# Refining a nanobody against a chitin-binding type-2 domain-containing protein

Target sequence: MRSFNLFAVLSYSVLAVAFTCPKEDIMRTKCMGPKDCLYPNPDNCETFIHCEVNADGVSGRPTVKKCPADLLWNDEKKWCDWPRYSTCPPCSAE

Starting nanobody sequence: QVQLQESGGGLVQPGGSLRLSCAASGTTLSIRQVGWYRQAPGKERELVASIYPDGIIRYAESVEGRFTISRDNVKNTLYLQMNSLKPEDTAMYYCRDLQGFSWGQGTQVTVSS

Modelled complex:
């Protein structure tokens, strides 16, 4: 008796980062400050978007960053915050 | 390399007080989101208090009014003053950079009659 080798494909859903880093912000700040070039990820409030400056000094490369466990993005403060202080809609808490 | 060293835990009676300290090296606490977590036996870690570079402070509802977080930027040290301690505050307490993933060794707080 041989059991079938069912290979469970782990669906790793990596959300494609369609975000275009605002050149105005990059040229103005060079992303040098701790709150510069950070943006909300509308699809997942447990994450945020960080833009790194490209070699041309005017365009950016978006990267999704994860907040620490149990924290959600606060776009007014530009940090990961306690859920009751976040700027995220309630659906992120589901 | 970031290092966080907690101290100040111990055994205390209900209603008592303790002050925890967290000495940091390899990072500057004044420019980071930092805070205290605790983990009771058999439970998940929970965020207890945090302090932000702007000086904004957050507390869990279970400790608000009893615990006070503070930071000494000269000594690069984070503190947690715990007053009116209850048996449910018994846990291992950890200092943490909330944007990092490093944990210290923790310091045990035990509140029992």
């Amino acid at each position: 008796m041989r059991s079938f080798n069912l290979f469970a494909v782990l669906s790793y859903s990596v959300l494609a980062v369609a975000f275009t880093c605002p050149k105005e912000d990059i040229m103005r700040t060079k992303c040098m400050g701790p709150k510069d070039c950070l943006y909300p990820n509308p699809d997942n409030c447990e994450t945020f978007i960080h833009c790194e400056v490209n070699a041309d000094g005017v365009s950016g490369r978006p990267t999704v960053k994860k907040c620490p466990a149990d924290l959600l993005w606060n776009d007014e403060k530009k940090w990961c915050d306690w859920p009751r202080y976040s700027t995220c809609p309630p659906c992120s808490a589901e | 390399q970031v290092q966080l060293q907690e101290s100040g835990g111990g055994l205390v009676q209900p209603g008592g007080s303790l002050r925890l300290s967290c000495a940091a090296s390899g990072t500057t606490l004044s420019i980071r989101q930092v805070g205290w977590y605790r983990q009771a036996p058999g439970k998940e870690r929970e965020l207890v208090a945090s302090i932000y570079p702007d000086g904004i402070i957050r507390y869990a509802e279970s400790v608000e009014g009893r615990f006070t977080i503070s930071r000494d930027n000269v000594k690069n040290t984070l503190y947690l003053q715990m007053n009116s301690l209850k048996p449910e505050d018994t846990a291992m307490y950890y200092c943490r950079d909330l944007q990092g993933f490093s944990w210290g060794q923790g310091t045990q707080v035990t509140v029992s009659s």

The site on this chitin-binding type-2 domain-containing protein centred on a strand carrying W79, C80 and D81, followed by W82 in a loop and R84 and Y85 in a helix. The nanobody engaged it mainly through CDR2, its second binding loop, helped by CDR1 and the framework.

All structures and effects on binding were computed, not measured. Numbering is sequential along each chain rather than by an antibody scheme. Every substitution was made in the running best nanobody, initially the starting design.

## Mutant 1

With Y to R at position 52 and D to G at position 54, predicted affinity was lower than the running best's. Both original residues had rested on target W79, and Y52 had hydrogen-bonded to the target's C80 backbone. The mutant could not be placed reliably, leaving its contacts unknown.

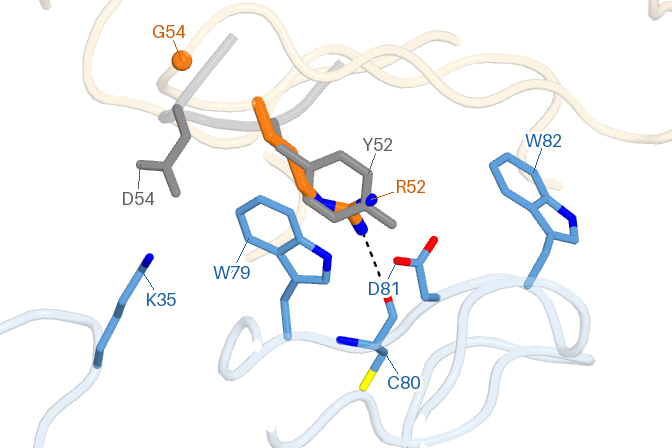
Y to R at position 52 and D to G at position 54 (old side chains gray, new orange), with target W79 and C80 in blue. Each close-up shows one of several predicted models, with close polar atoms joined by dashes; the description keeps to bonds found in a majority of the models.

## Mutant 2

After Y to F at position 52 and R to Y at position 58, computed affinity fell. Phenylalanine lacks tyrosine's hydrogen-bonding hydroxyl, and tyrosine cannot reproduce R58's salt bridge to target D81. Either loss may have mattered, but no dependable complex emerged.

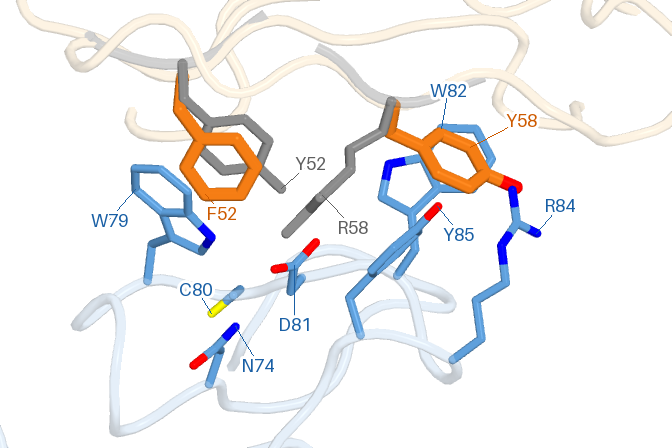
Y to F at position 52 and R to Y at position 58, overlaid on the earlier pose near target C80 and D81.

## Mutant 3

The mutant with I to T at position 57 and Q to Y at position 99 was expected to bind more tightly, and became the running best. In CDR3, Q99 had lacked a stable partner, whereas Y99 lay against target P68; aromatic rings pair well with proline. Position 57 made no lasting contact either way.

Elsewhere, nanobody L47 gained packing with target A69 and L71, and S50 traded its hydrogen bond to target W82 for packing. Broader nonpolar contact plausibly helped, though neither substitution was tested alone.

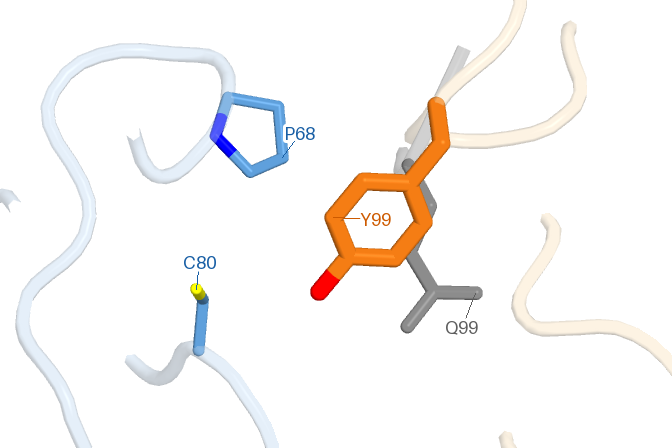
Q to Y at position 99, with target P68 and C80.

## Mutant 4

Versus the running best, I to W at position 56 with R to Y at position 58 was predicted to bind far worse. I56 had fitted against target K77 and W79, where tryptophan may be too bulky, and R58's charge was gone. The new contacts were unresolved.

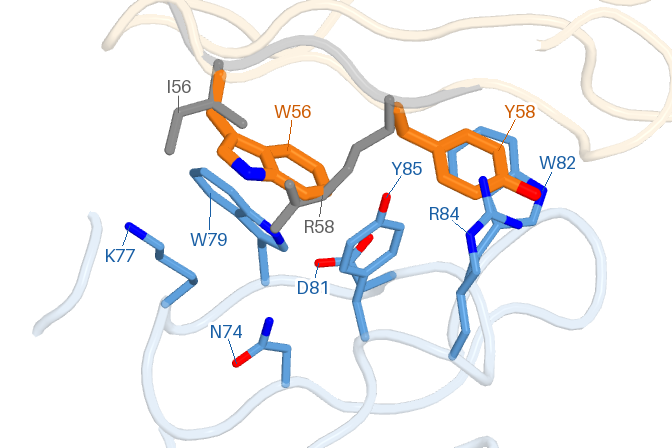
I to W at position 56 and R to Y at position 58, overlaid on the earlier pose near target W79 and D81.

## Mutant 5

In silico, Y to L at position 52 and Y to V at position 59 lowered affinity. L52 still touched target W79 but lost the hydrogen bond to C80, a possible cause. V59 kept the bond to target R84, which used the nanobody's backbone.

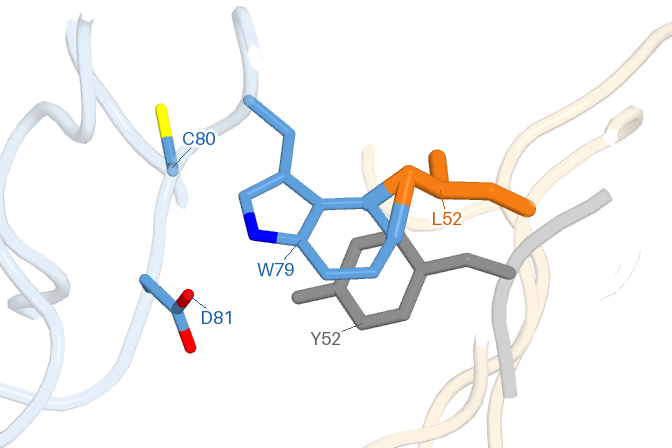
Y to L at position 52, with target W79 and C80.

## Mutant 6

With D to M at position 54 and R to Y at position 58, modelled affinity was far below the running best's. D54 had touched target W79, while R58 had lain against target D81, W82 and Y85. No trustworthy pose emerged, but losing the salt bridge may have contributed.

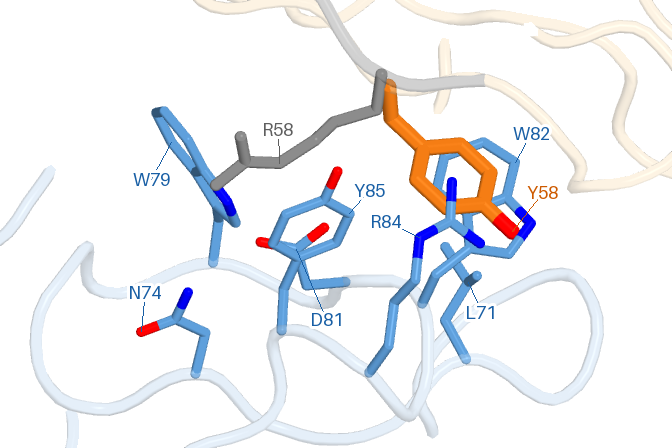
R to Y at position 58, overlaid on the earlier pose near target D81, W82 and Y85.

## Mutant 7

After Y to W at position 52 and R to G at position 58, predicted affinity dropped sharply. Placement was uncertain, but glycine has no side chain to replace arginine's charge or its packing against the target's rings.

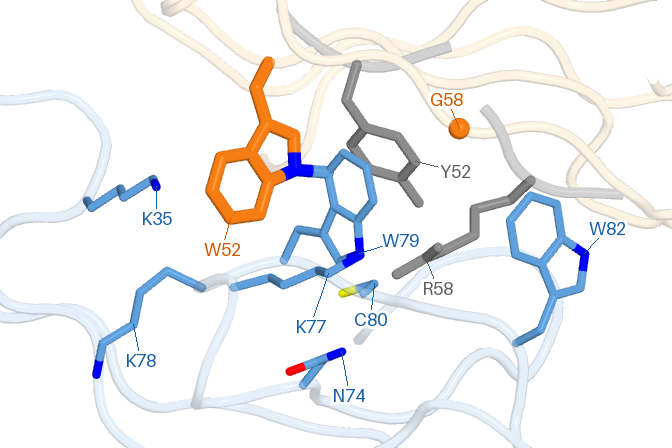
Y to W at position 52 and R to G at position 58, with target W79 and W82.

## Mutant 8

The mutant with D to W at position 54 and R to V at position 58 was expected to bind much less tightly. Its contacts were undetermined. Tryptophan may have crowded target W79, and short, neutral valine could not form a salt bridge with target D81.

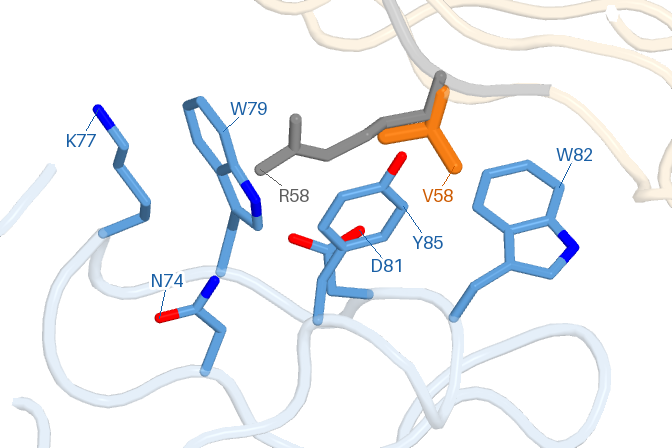
R to V at position 58, overlaid on the earlier pose near target D81 and W82.

## Mutant 9

Versus the running best, Y to W at position 52 with R to Y at position 58 was computed to bind far worse. No clear pose emerged. Aromatic rings apparently could not replace the polar bonds to target C80 and D81.

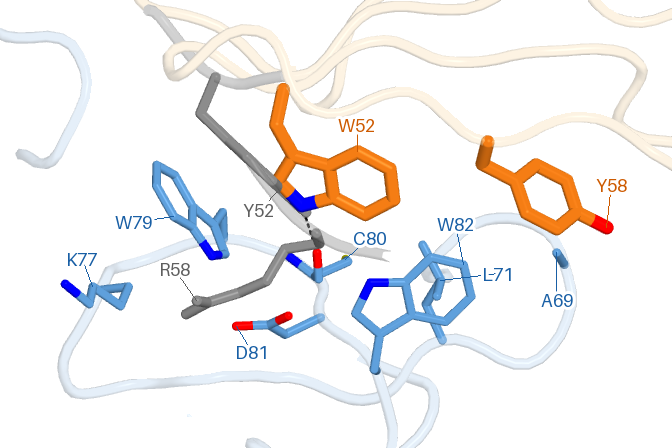
Y to W at position 52 and R to Y at position 58, with target C80 and D81.

## Mutant 10

In silico, S to G at position 50 and Y to D at position 52 greatly lowered affinity. Both side chains shrank, probably reducing contact with target W82 and W79 respectively, although the complex was too uncertain to confirm this.

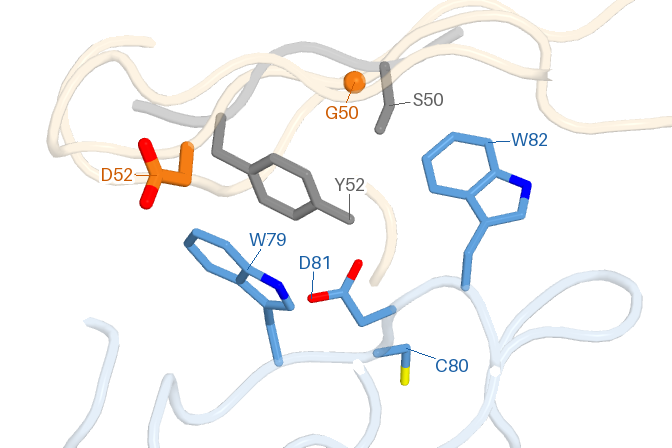
S to G at position 50 and Y to D at position 52, with target W79 and W82.

## Mutant 11

With S to W at position 50 and Y to F at position 99, predicted affinity was far lower. F99 retained the ring that had met target P68, whereas W50 added bulk where serine had touched target W82. Crowding seemed the likelier cause, though no reliable structure showed it.

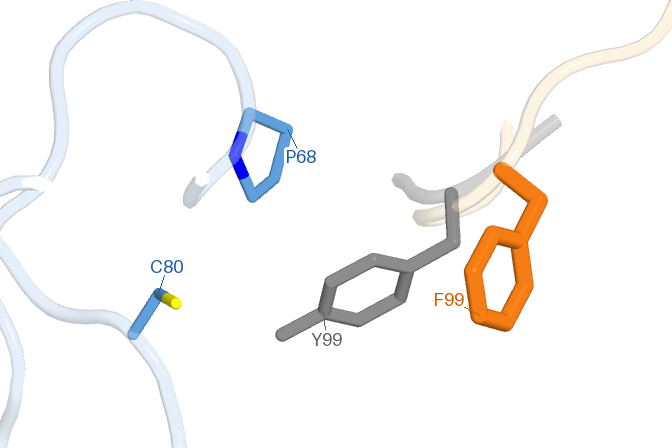
Y to F at position 99, overlaid on the earlier pose near target P68.

## Mutant 12

After Y to K at position 52 and R to L at position 58, computed affinity fell steeply. The pose was unsettled, but a positive charge at position 52 apparently did not compensate for removing the one paired with target D81.

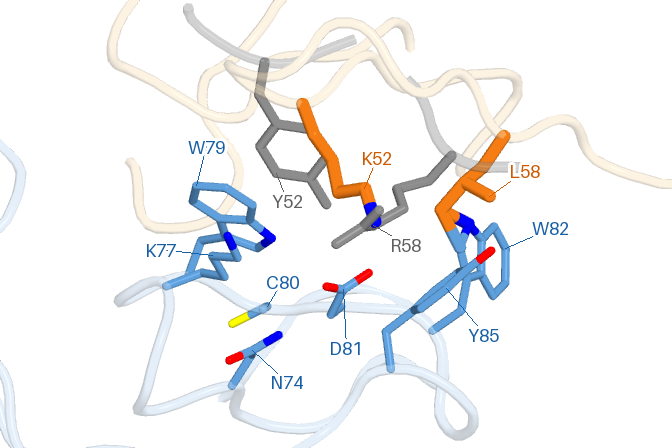
Y to K at position 52 and R to L at position 58, with target W79 and D81.

## Mutant 13

The mutant with S to T at position 50 and R to F at position 58 was expected to bind far more weakly. Both original residues had touched target W82, and the new contacts were unknown. Threonine added only a methyl group, making arginine's loss the stronger suspect.

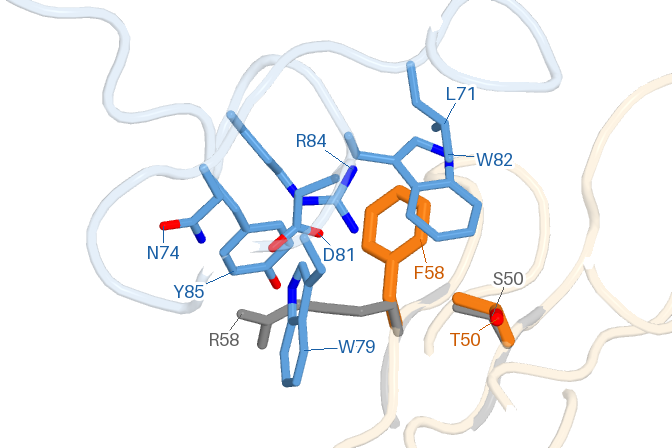
S to T at position 50 and R to F at position 58, overlaid on the earlier pose near target D81 and W82.

## Mutant 14

Versus the running best, Y to Q at position 52 with L to W at position 98 was predicted to bind much worse. Glutamine removed the ring beside target W79, while L98 had only grazed target P68 and L71. Without a credible pose, the cause stayed unclear.

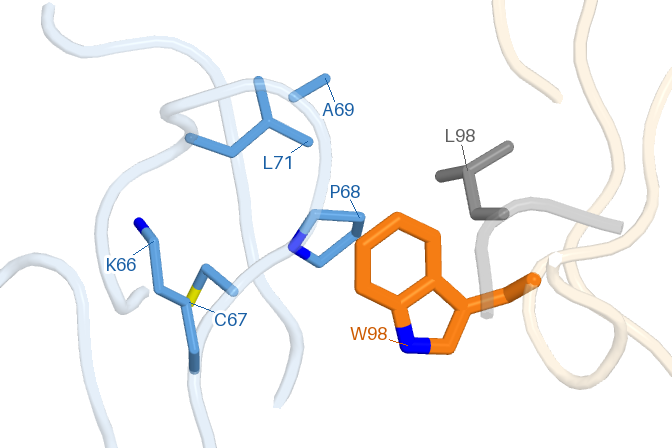
L to W at position 98, overlaid on the earlier pose near target P68 and L71.

## Mutant 15

In silico, Y to R at position 52 and I to T at position 56 raised affinity, and both were carried forward. Arginine's flat, hydrogen-donating tip suits this spot: like tyrosine, R52 lay against target W79 and bonded to the C80 backbone. T56 kept contact with target W79 but lost K77, so the contacts did not explain the gain. R52 had also appeared in mutant 1, suggesting that its effect depended on the accompanying substitutions.

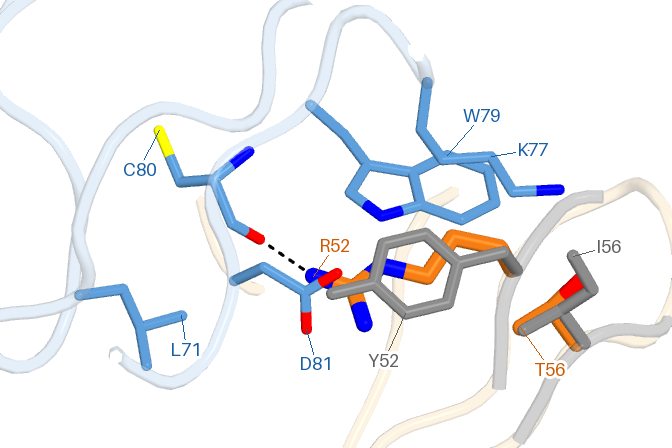
Y to R at position 52 and I to T at position 56, with target K77, W79 and C80.

## Mutant 16

With S to T at position 50 and F to Y at position 101, predicted affinity was higher, giving a new running best. Position 50 still touched target W82, and neither residue at 101 engaged the target consistently. Threonine's methyl may have improved the fit, but the unchanged contacts left that open.

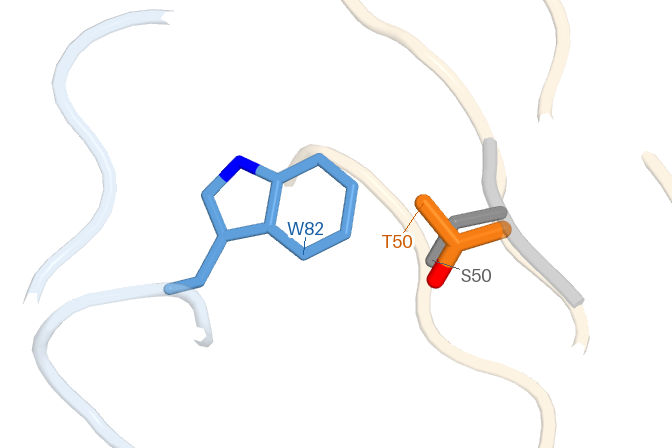
S to T at position 50, with target W82.

## Mutant 17

After Q to I at position 33 and R to N at position 58, modelled affinity was far lower. Q33 had by then only brushed target W79. Although the mutant's placement was doubtful, asparagine lacks the reach and charge that arginine had offered target D81.

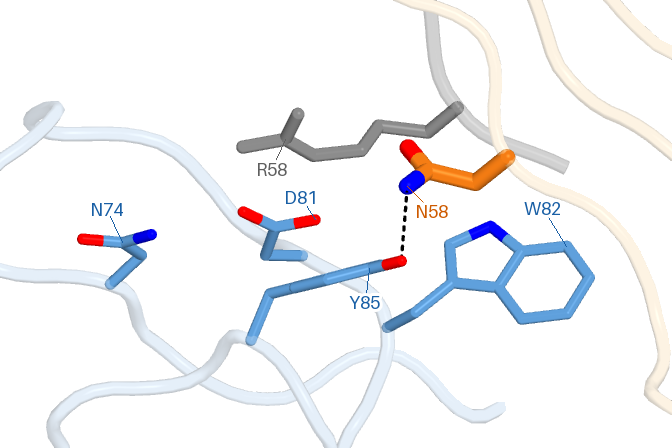
R to N at position 58, with target D81, W82 and Y85.

## Mutant 18

The mutant with D to M at position 54 and L to P at position 98 was expected to bind much less tightly. D54 had met target W79, and L98 had skimmed target P68. Aspartate often supports turns and proline restricts the backbone, so either loop may have changed shape, but no firm pose emerged.

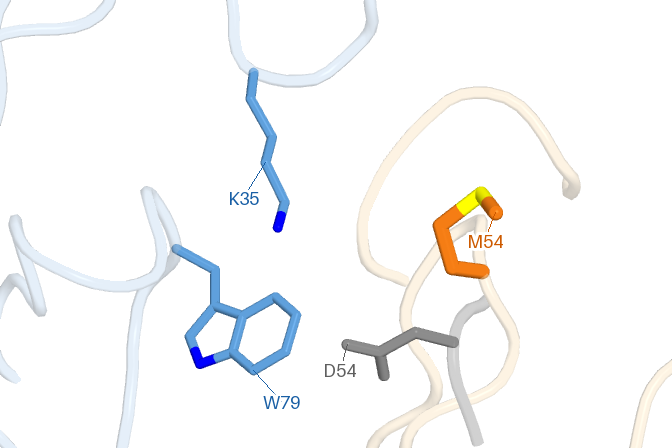
D to M at position 54, with target K35 and W79.

## What the predictions favor

Mutant 16 was the overall best, predicted to bind far better than the start, with moderate confidence in its interface. It carried T50, R52, T56, T57, Y99 and Y101.

Final sequence: QVQLQESGGGLVQPGGSLRLSCAASGTTLSIRQVGWYRQAPGKERELVATIRPDGTTRYAESVEGRFTISRDNVKNTLYLQMNSLKPEDTAMYYCRDLYGYSWGQGTQVTVSS

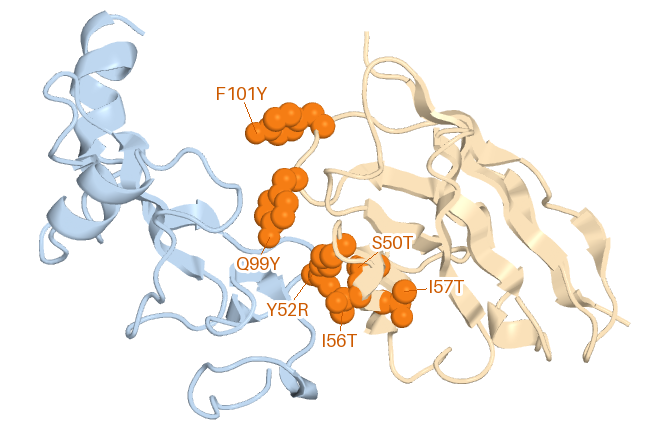
The final complex, with the target pale blue, the nanobody pale orange and its substituted side chains as orange spheres.

The predictions favored arginine at nanobody position 58, pairing with target D81 while lying against W82 and Y85. Every mutant replacing it fared worse, although each carried a second substitution. Position 52 suited tyrosine or arginine, which both covered target W79 and bonded to the C80 backbone, with nanobody D54 and T56 alongside. Small side chains, serine or threonine, suited position 50 against target W82.

Around that core, the best design placed an aromatic Y99 against target F48 and P68, nonpolar L47 against target A69, L71 and W82, and small A60 against W82. Target R84 was held by the nanobody's Y59 backbone and acidic E61 and E64.

With the caveat that substitutions came in pairs, the predictions argued against replacing R58, D54 or L98, losing the hydrogen bond at position 52, or adding tryptophan to CDR2, however aromatic the target's surface.